Side chains at the interface of a minibinder and a CesT family chaperone

Our starting design is a 70-residue minibinder set against a Pseudomonas protein of the Tir chaperone (CesT) family.

Target: MSQPQQEFVNLITQIMERLGIQSFDTQATSYRFSFANEPAIFLCYRGEGWAELVTGADRLTDDPRRKTALALLELQGQQPNPAFCLAADKESGAIRVFHRFRFAQYRALDILDTLKALRVFAGQVRAVIDQAVPPAGSATSDGSERFKLNPHLRLQNW

Starting design: SEPKYQEHRNEVKLKDGTRYIVRTLFFEDQPPRAELYRISPDGKSERLPLNQPIDADDVEKFDFYKQPGN

Here is the predicted structure of the unmutated complex.
Amino acid sequence: MSQPQQEFVNLITQIMERLGIQSFDTQATSYRFSFANEPAIFLCYRGEGWAELVTGADRLTDDPRRKTALALLELQGQQPNPAFCLAADKESGAIRVFHRFRFAQYRALDILDTLKALRVFAGQVRAVIDQAVPPAGSATSDGSERFKLNPHLRLQNW
Amino acid sequence: SEPKYQEHRNEVKLKDGTRYIVRTLFFEDQPPRAELYRISPDGKSERLPLNQPIDADDVEKFDFYKQPGN
Repeated sequence: MSQPQQEFVNLITQIMERLGIQSFDTQATSYRFSFANEPAIFLCYRGEGWAELVTGADRLTDDPRRKTALALLELQGQQPNPAFCLAADKESGAIRVFHRFRFAQYRALDILDTLKALRVFAGQVRAVIDQAVPPAGSATSDGSERFKLNPHLRLQNW
Repeated sequence: SEPKYQEHRNEVKLKDGTRYIVRTLFFEDQPPRAELYRISPDGKSERLPLNQPIDADDVEKFDFYKQPGN
């Protein structure tokens, strides 16, 4: 295992400790976080000190209309943290939200805070895609202890 | 050593040829940065405030493809 990959696993270990998870596959390069009624989020090692948080496709529609694309661009520009990006999945066309980062700059708490922020933004993206007026998002997204966090260890076939 | 970054672009093109692009830059040693540009049909590029509202109805196409960055 390379030194950057070992540093990634060290960060994963700290996250799992905070979540009370005592056993997980330390050889995995992708870890799935599951939430009730929300897209799963994967934390992926991307090599050479890079990692990525990315949403699963099955919670966002894969067919944005022309006006939807412009609204999504505006939503991306209006972020308080400009690090969240939209990407179309090459195979399905589904819109995913991702954040790419150098994990040496992140502590476990920083990742958990970023997960909360990413979930909020992904909800706003889904609302725009569905063209529903979102519920006042601040009223439902303010507390980390208010949502279920069920990390699942998942081996990725690479 | 020069700073390295990875870039992601989100683009919308209007039927009149105007393009709106959000560039997001992921750096090795500093927080990410995002920039919003409007490119007129004649190719003139103008940087806009990132939170600039975009009031347009006539979208021709968009490109939200993830850039290669490993």

The binder lays its strands across the target. Its His8 and Asn10 hydrogen-bond to the backbone of target Leu86, and its Phe26 rests on the target's sheet. Binder Val12, Ile54 and Phe64 meet a target helix along the stretch from Ala69 to Glu74.

All structures and outcomes here come from computation, not measurement. Each round makes substitutions in the parent, the best binder so far, and only an improvement replaces it.

Q: Binder Val12 touches target Ala69, Leu70 and Leu73, while binder Phe26 covers target Trp50, Cys85, Phe98 and Arg100. Do Val12→Thr and Phe26→Leu leave affinity intact?

A: No, predicted affinity drops sharply, and no reliable pose emerges. Added polarity beside the helix or lost ring packing could be responsible.

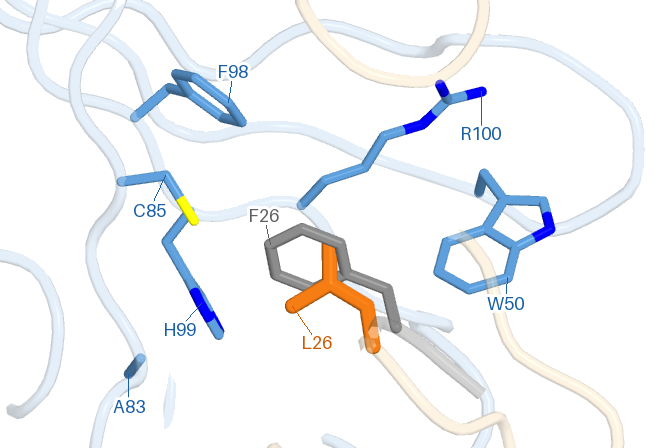
Phe26→Leu, with the old side chain gray, the new one orange, and target residues including Trp50, Phe98 and Arg100 blue. The close-ups each come from a single predicted structure, whose polar contacts are dashed; the description keeps to bonds found in a majority of the models.

Q: Binder Tyr20 grazes target Leu73, and binder Glu28 touches target Arg102 while its backbone hydrogen-bonds to target Gln105. Would Tyr20→Gln with Glu28→His help or hurt?

A: Hurt, and badly, in the prediction. The binder cannot be placed with confidence. Losing either a strand's aromatic ring or a loop's negative charge near arginine may matter.

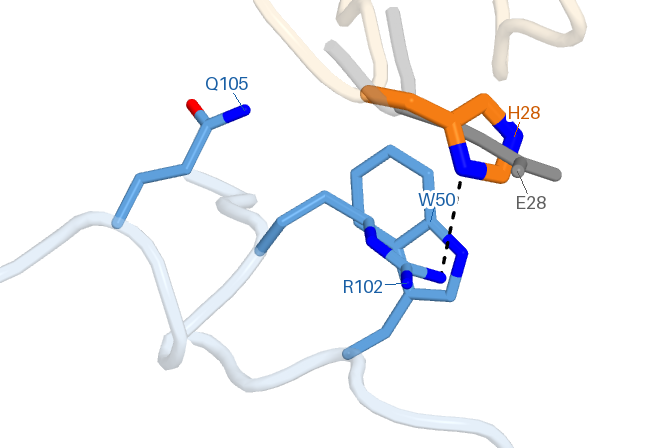
Glu28→His with target Trp50, Arg102 and Gln105.

Q: Ile54, in a binder loop, lies against target Leu70 and Glu74, with a backbone hydrogen bond to the latter. Does Ile54→Val compromise binding?

A: Yes, it compromises predicted binding, and the pose becomes uncertain. Valine is one carbon smaller and probably reaches the helix less well.

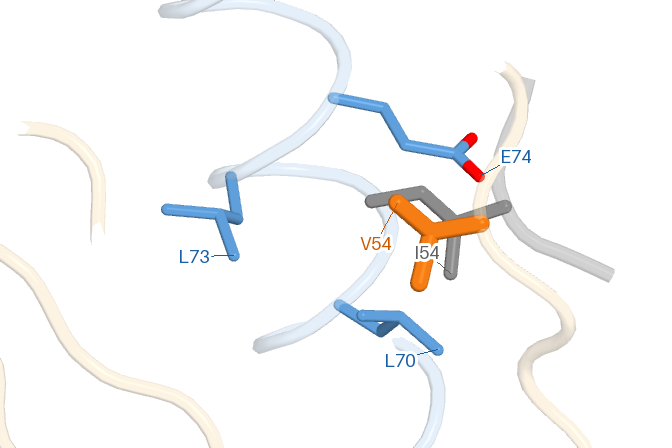
Ile54→Val with target Leu70, Leu73 and Glu74.

Q: Binder loop residue Phe64 sits among target Ala69, Leu72 and Leu86, and pairs its backbone with that of target Ala88. Does the design bind better with Phe64→Gly?

A: No, it is predicted to bind worse. Glycine only brushes target Leu86, the backbone bond goes, and binder Lys66 loses its salt bridge to target Glu52. The ring seems to anchor this whole segment.

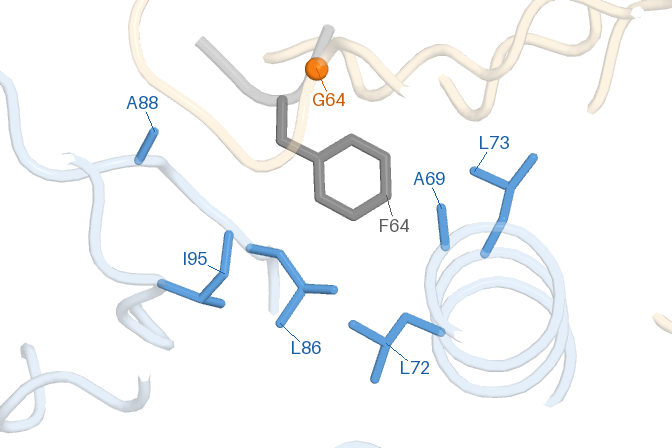
Phe64→Gly with target Ala69, Leu72, Leu86 and Ala88.

Q: Phe27, in a binder loop, hardly reaches target Trp50 and Arg102. Does Phe27→Tyr leave affinity intact?

A: Yes, computed affinity is about the same. Tyrosine stays equally peripheral, so its hydroxyl probably adds little. The parent stands.

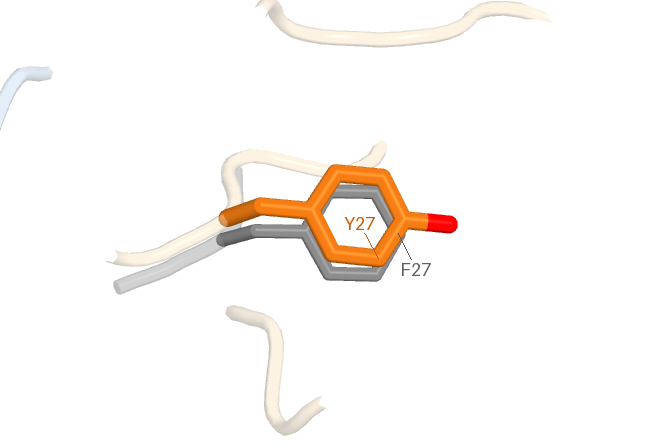
Phe27→Tyr, with no target residue near enough to draw.

Q: Binder Ile54 again meets target Leu70 and Glu74, and binder Tyr65 leans on target Lys90. Would the loop substitutions Ile54→Leu and Tyr65→Ile help or hurt?

A: Help, the prediction says, and both enter the parent. Leu54 keeps the old contacts and adds target Leu73, while Ile65 still meets target Lys90. Leucine's shape may suit the helix better, but neither substitution can be credited alone.

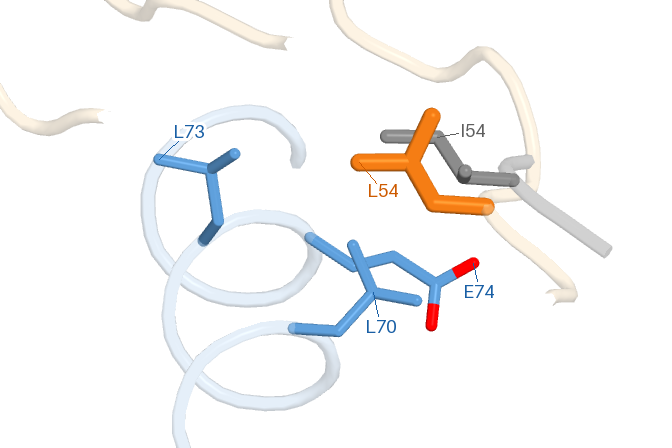
Ile54→Leu with target Leu70, Leu73 and Glu74.

Q: On the binder's first strand, Asn10 hydrogen-bonds to target Gln76 and Leu86, and Val12 faces target Ala69, Leu70 and Leu73. Do Asn10→Ile and Val12→Tyr compromise binding?

A: Yes, predicted binding suffers severely, with no dependable pose. Isoleucine's side chain cannot hydrogen-bond, and tyrosine may crowd the helix; either could explain it.

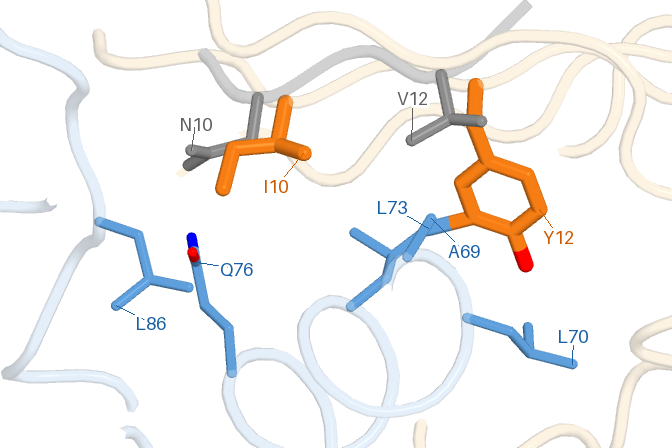
Asn10→Ile and Val12→Tyr with target Ala69, Leu73, Gln76 and Leu86.

Q: Binder Gln6 touches target Trp50, beside the sheet patch that binder Phe26 covers. Does the design bind better with Gln6→Met and Phe26→Lys?

A: No, modelled binding is worse. Met6 now meets target Arg100, and Lys26 hydrogen-bonds to target His99 and the backbones of Ala83 and Arg100. These bonds may not repay the lost aromatic packing, though methionine could share the blame.

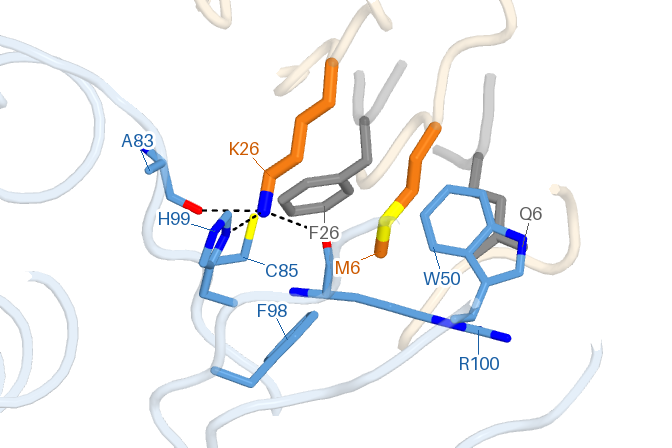
Gln6→Met and Phe26→Lys with target Trp50, Ala83, His99 and Arg100.

Q: Pro68, in the binder's tail, just skims target Arg100. Does Pro68→Phe leave affinity unchanged?

A: No, predicted affinity actually increases, and Phe68 is carried forward. It lies against target Phe98 and Arg100, whose aromatic ring and flat guanidinium group plausibly make good partners for it.

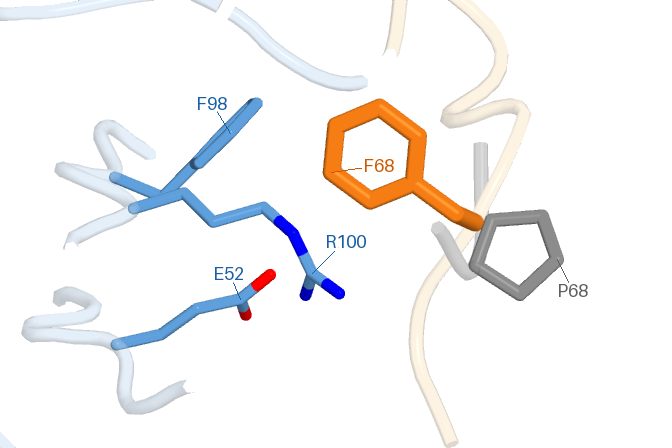
Pro68→Phe with target Glu52, Phe98 and Arg100.

Q: Leu36, on the binder's third strand, has no lasting contact with the target. Would Leu36→Phe help or hurt?

A: It is predicted to hurt. Phenylalanine makes no consistent contact either, so the contacts do not explain the loss.

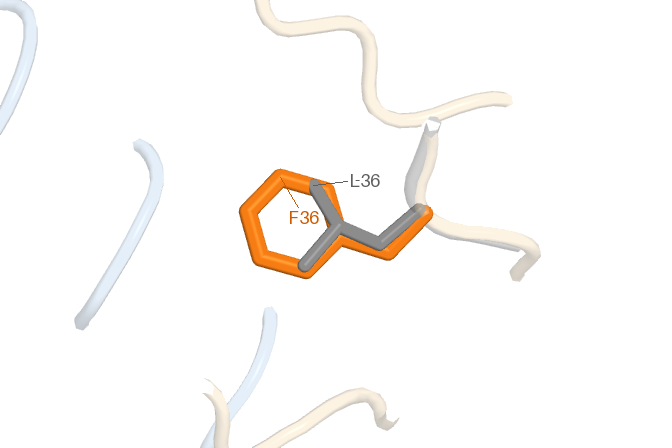
Leu36→Phe, with no target residue near enough to draw.

Q: Binder Asn10 bonds to target Gln76 and the backbone of target Leu86. Does Asn10→Ala alone compromise binding?

A: Yes, computed binding is far worse. Alanine loses those hydrogen bonds and merely grazes target Leu73 and Gln76. The amide probably helps hold the binder's strand in register.

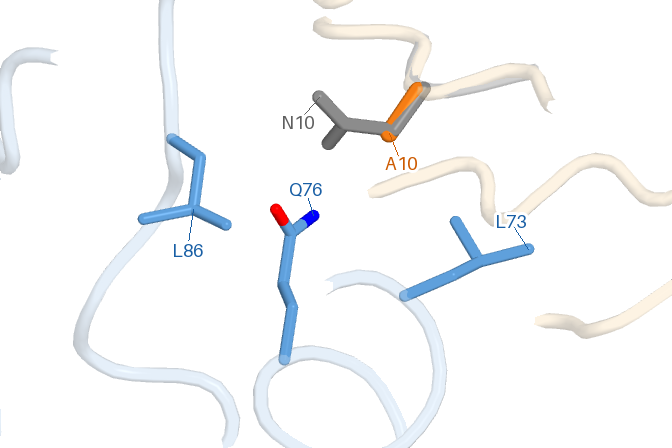
Asn10→Ala with target Leu73, Gln76 and Leu86.

Q: Binder Phe64 still nestles among target Ala69, Leu72 and Leu86. Does the design bind better with Phe64→Ala?

A: No, it is expected to bind far worse. Alanine touches target Ala87 and Ala88 but gives up the hydrophobic cluster and the backbone bond. As with glycine, the likely trouble is the space left empty.

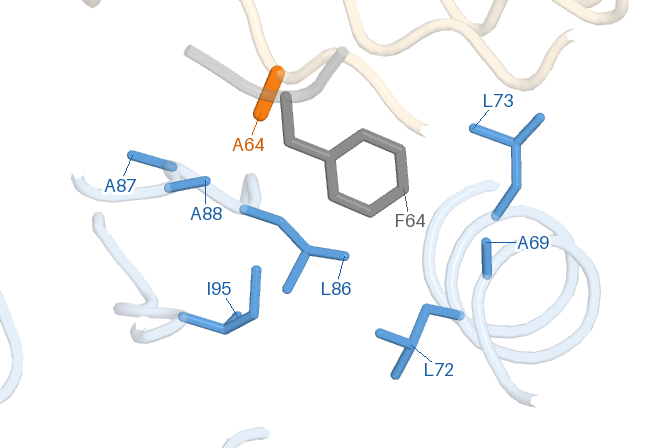
Phe64→Ala with target Leu72, Leu86, Ala87 and Ala88.

Q: Binder loop residue Leu50 rests on target Gly77. Does Leu50→Phe leave affinity intact?

A: No, predicted affinity drops. The ring meets the same glycine and some packing is gained elsewhere, so the contacts offer no clear reason.

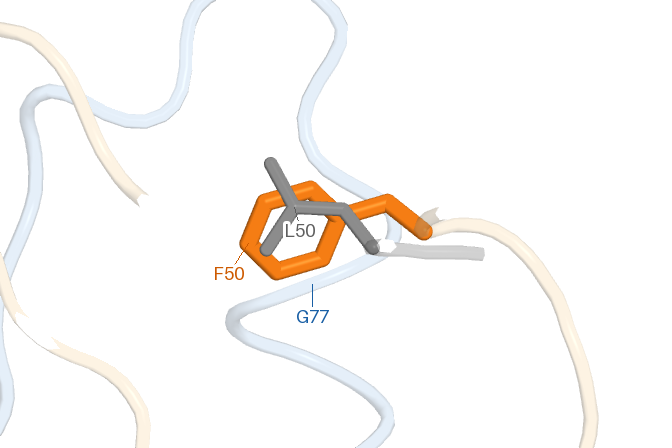
Leu50→Phe with target Gly77.

Q: Binder Phe27 has only glancing contact with target Trp50 and Arg102. Would Phe27→Ala help or hurt?

A: Hurt, by the computation, although those faint contacts persist. Since tyrosine is tolerated, a ring here may support the binder's own loop.

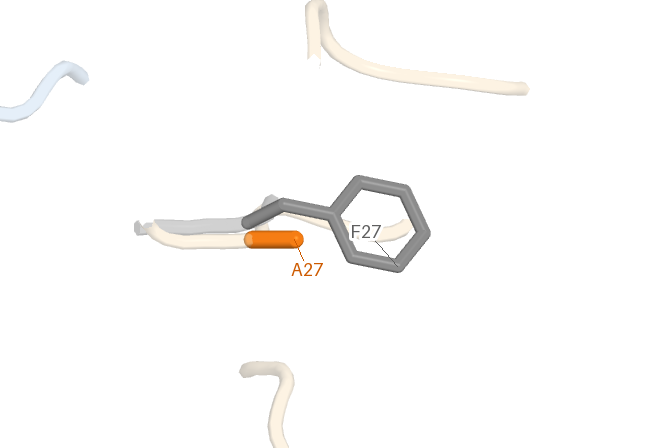
Phe27→Ala, with no target residue near enough to draw.

Q: Binder Phe68 lies on target Phe98 and Arg100. Does Phe68→Tyr compromise binding?

A: Yes, predicted binding weakens. Tyrosine keeps target Arg100 and hydrogen-bonds to target Glu52, but leaves target Phe98. The aromatic contact appears to be worth more than the new bond.

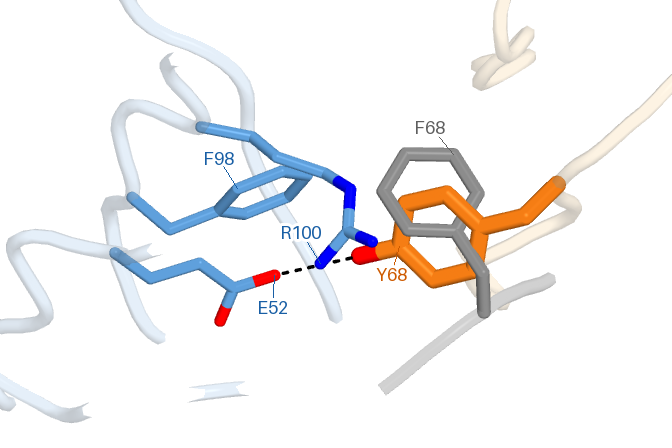
Phe68→Tyr with target Glu52, Phe98 and Arg100, the old binder overlaid on the new pose.

Q: Binder strand residue Phe62 touches target Pro64 and Ala69. Does the design bind better with Phe62→Met?

A: No, modelled binding is about the same, so Phe62 stays. Methionine meets target Leu60 and Ala69, apparently trading one hydrophobic fit for another.

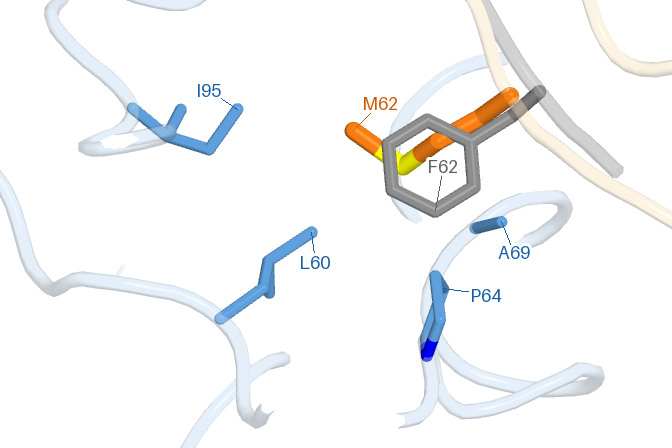
Phe62→Met with target Leu60, Pro64 and Ala69.

Q: Val22, on the binder's second strand, touches target Leu73. Does Val22→Phe leave affinity unchanged?

A: No, predicted affinity rises, and Phe22 is kept. It spans target Leu73, Gln76 and Gly77, and binder Phe64 now reaches target Leu73 too. The larger side chain probably fills spare room along the helix.

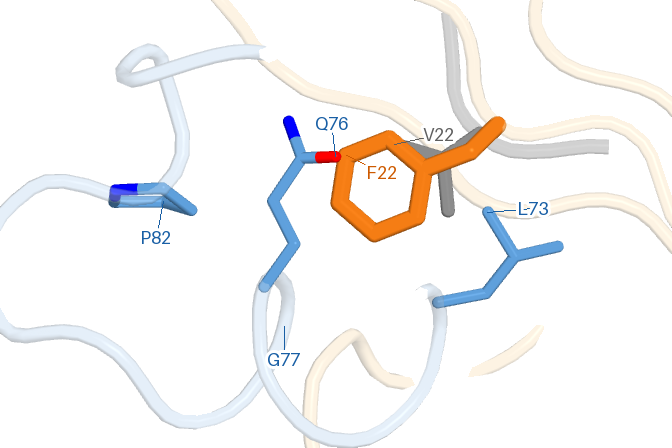
Val22→Phe with target Leu73, Gln76, Gly77 and Pro82.

The best design overall carries Val22→Phe, Ile54→Leu, Tyr65→Ile and Pro68→Phe. It has a confidently modelled interface and is predicted to bind far better than the start.

Final design: SEPKYQEHRNEVKLKDGTRYIFRTLFFEDQPPRAELYRISPDGKSERLPLNQPLDADDVEKFDFIKQFGN

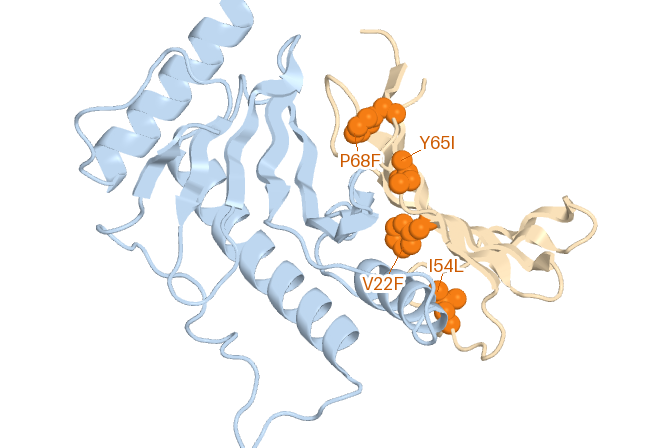
The final complex, with the target pale blue, the binder pale orange, and side chains changed from the start as orange spheres.

So what does this target want? Along its helix, around Leu70 and Leu73, the predictions favor well-fitted hydrophobic side chains: binder Phe22, Phe64 and Leu54, the leucine tested only alongside Ile65. On its sheet, around Phe98 and Arg100, they favor binder Phe68 and probably Phe26. Between these patches they favor binder Asn10, bonded to the backbone of target Leu86. Binder Val12 also looks worth keeping, though it, like Phe26, is only ever changed together with another residue.

The predictions tolerate methionine at binder position 62 and tyrosine at 27. They disfavor shrinking positions 10, 27, 54 or 64, adding a hydroxyl at 68, and putting phenylalanine at 36 or 50. Extra bulk seems to pay where the side chain itself reaches new target surface, while new hydrogen bonds seem a poor trade for aromatic packing.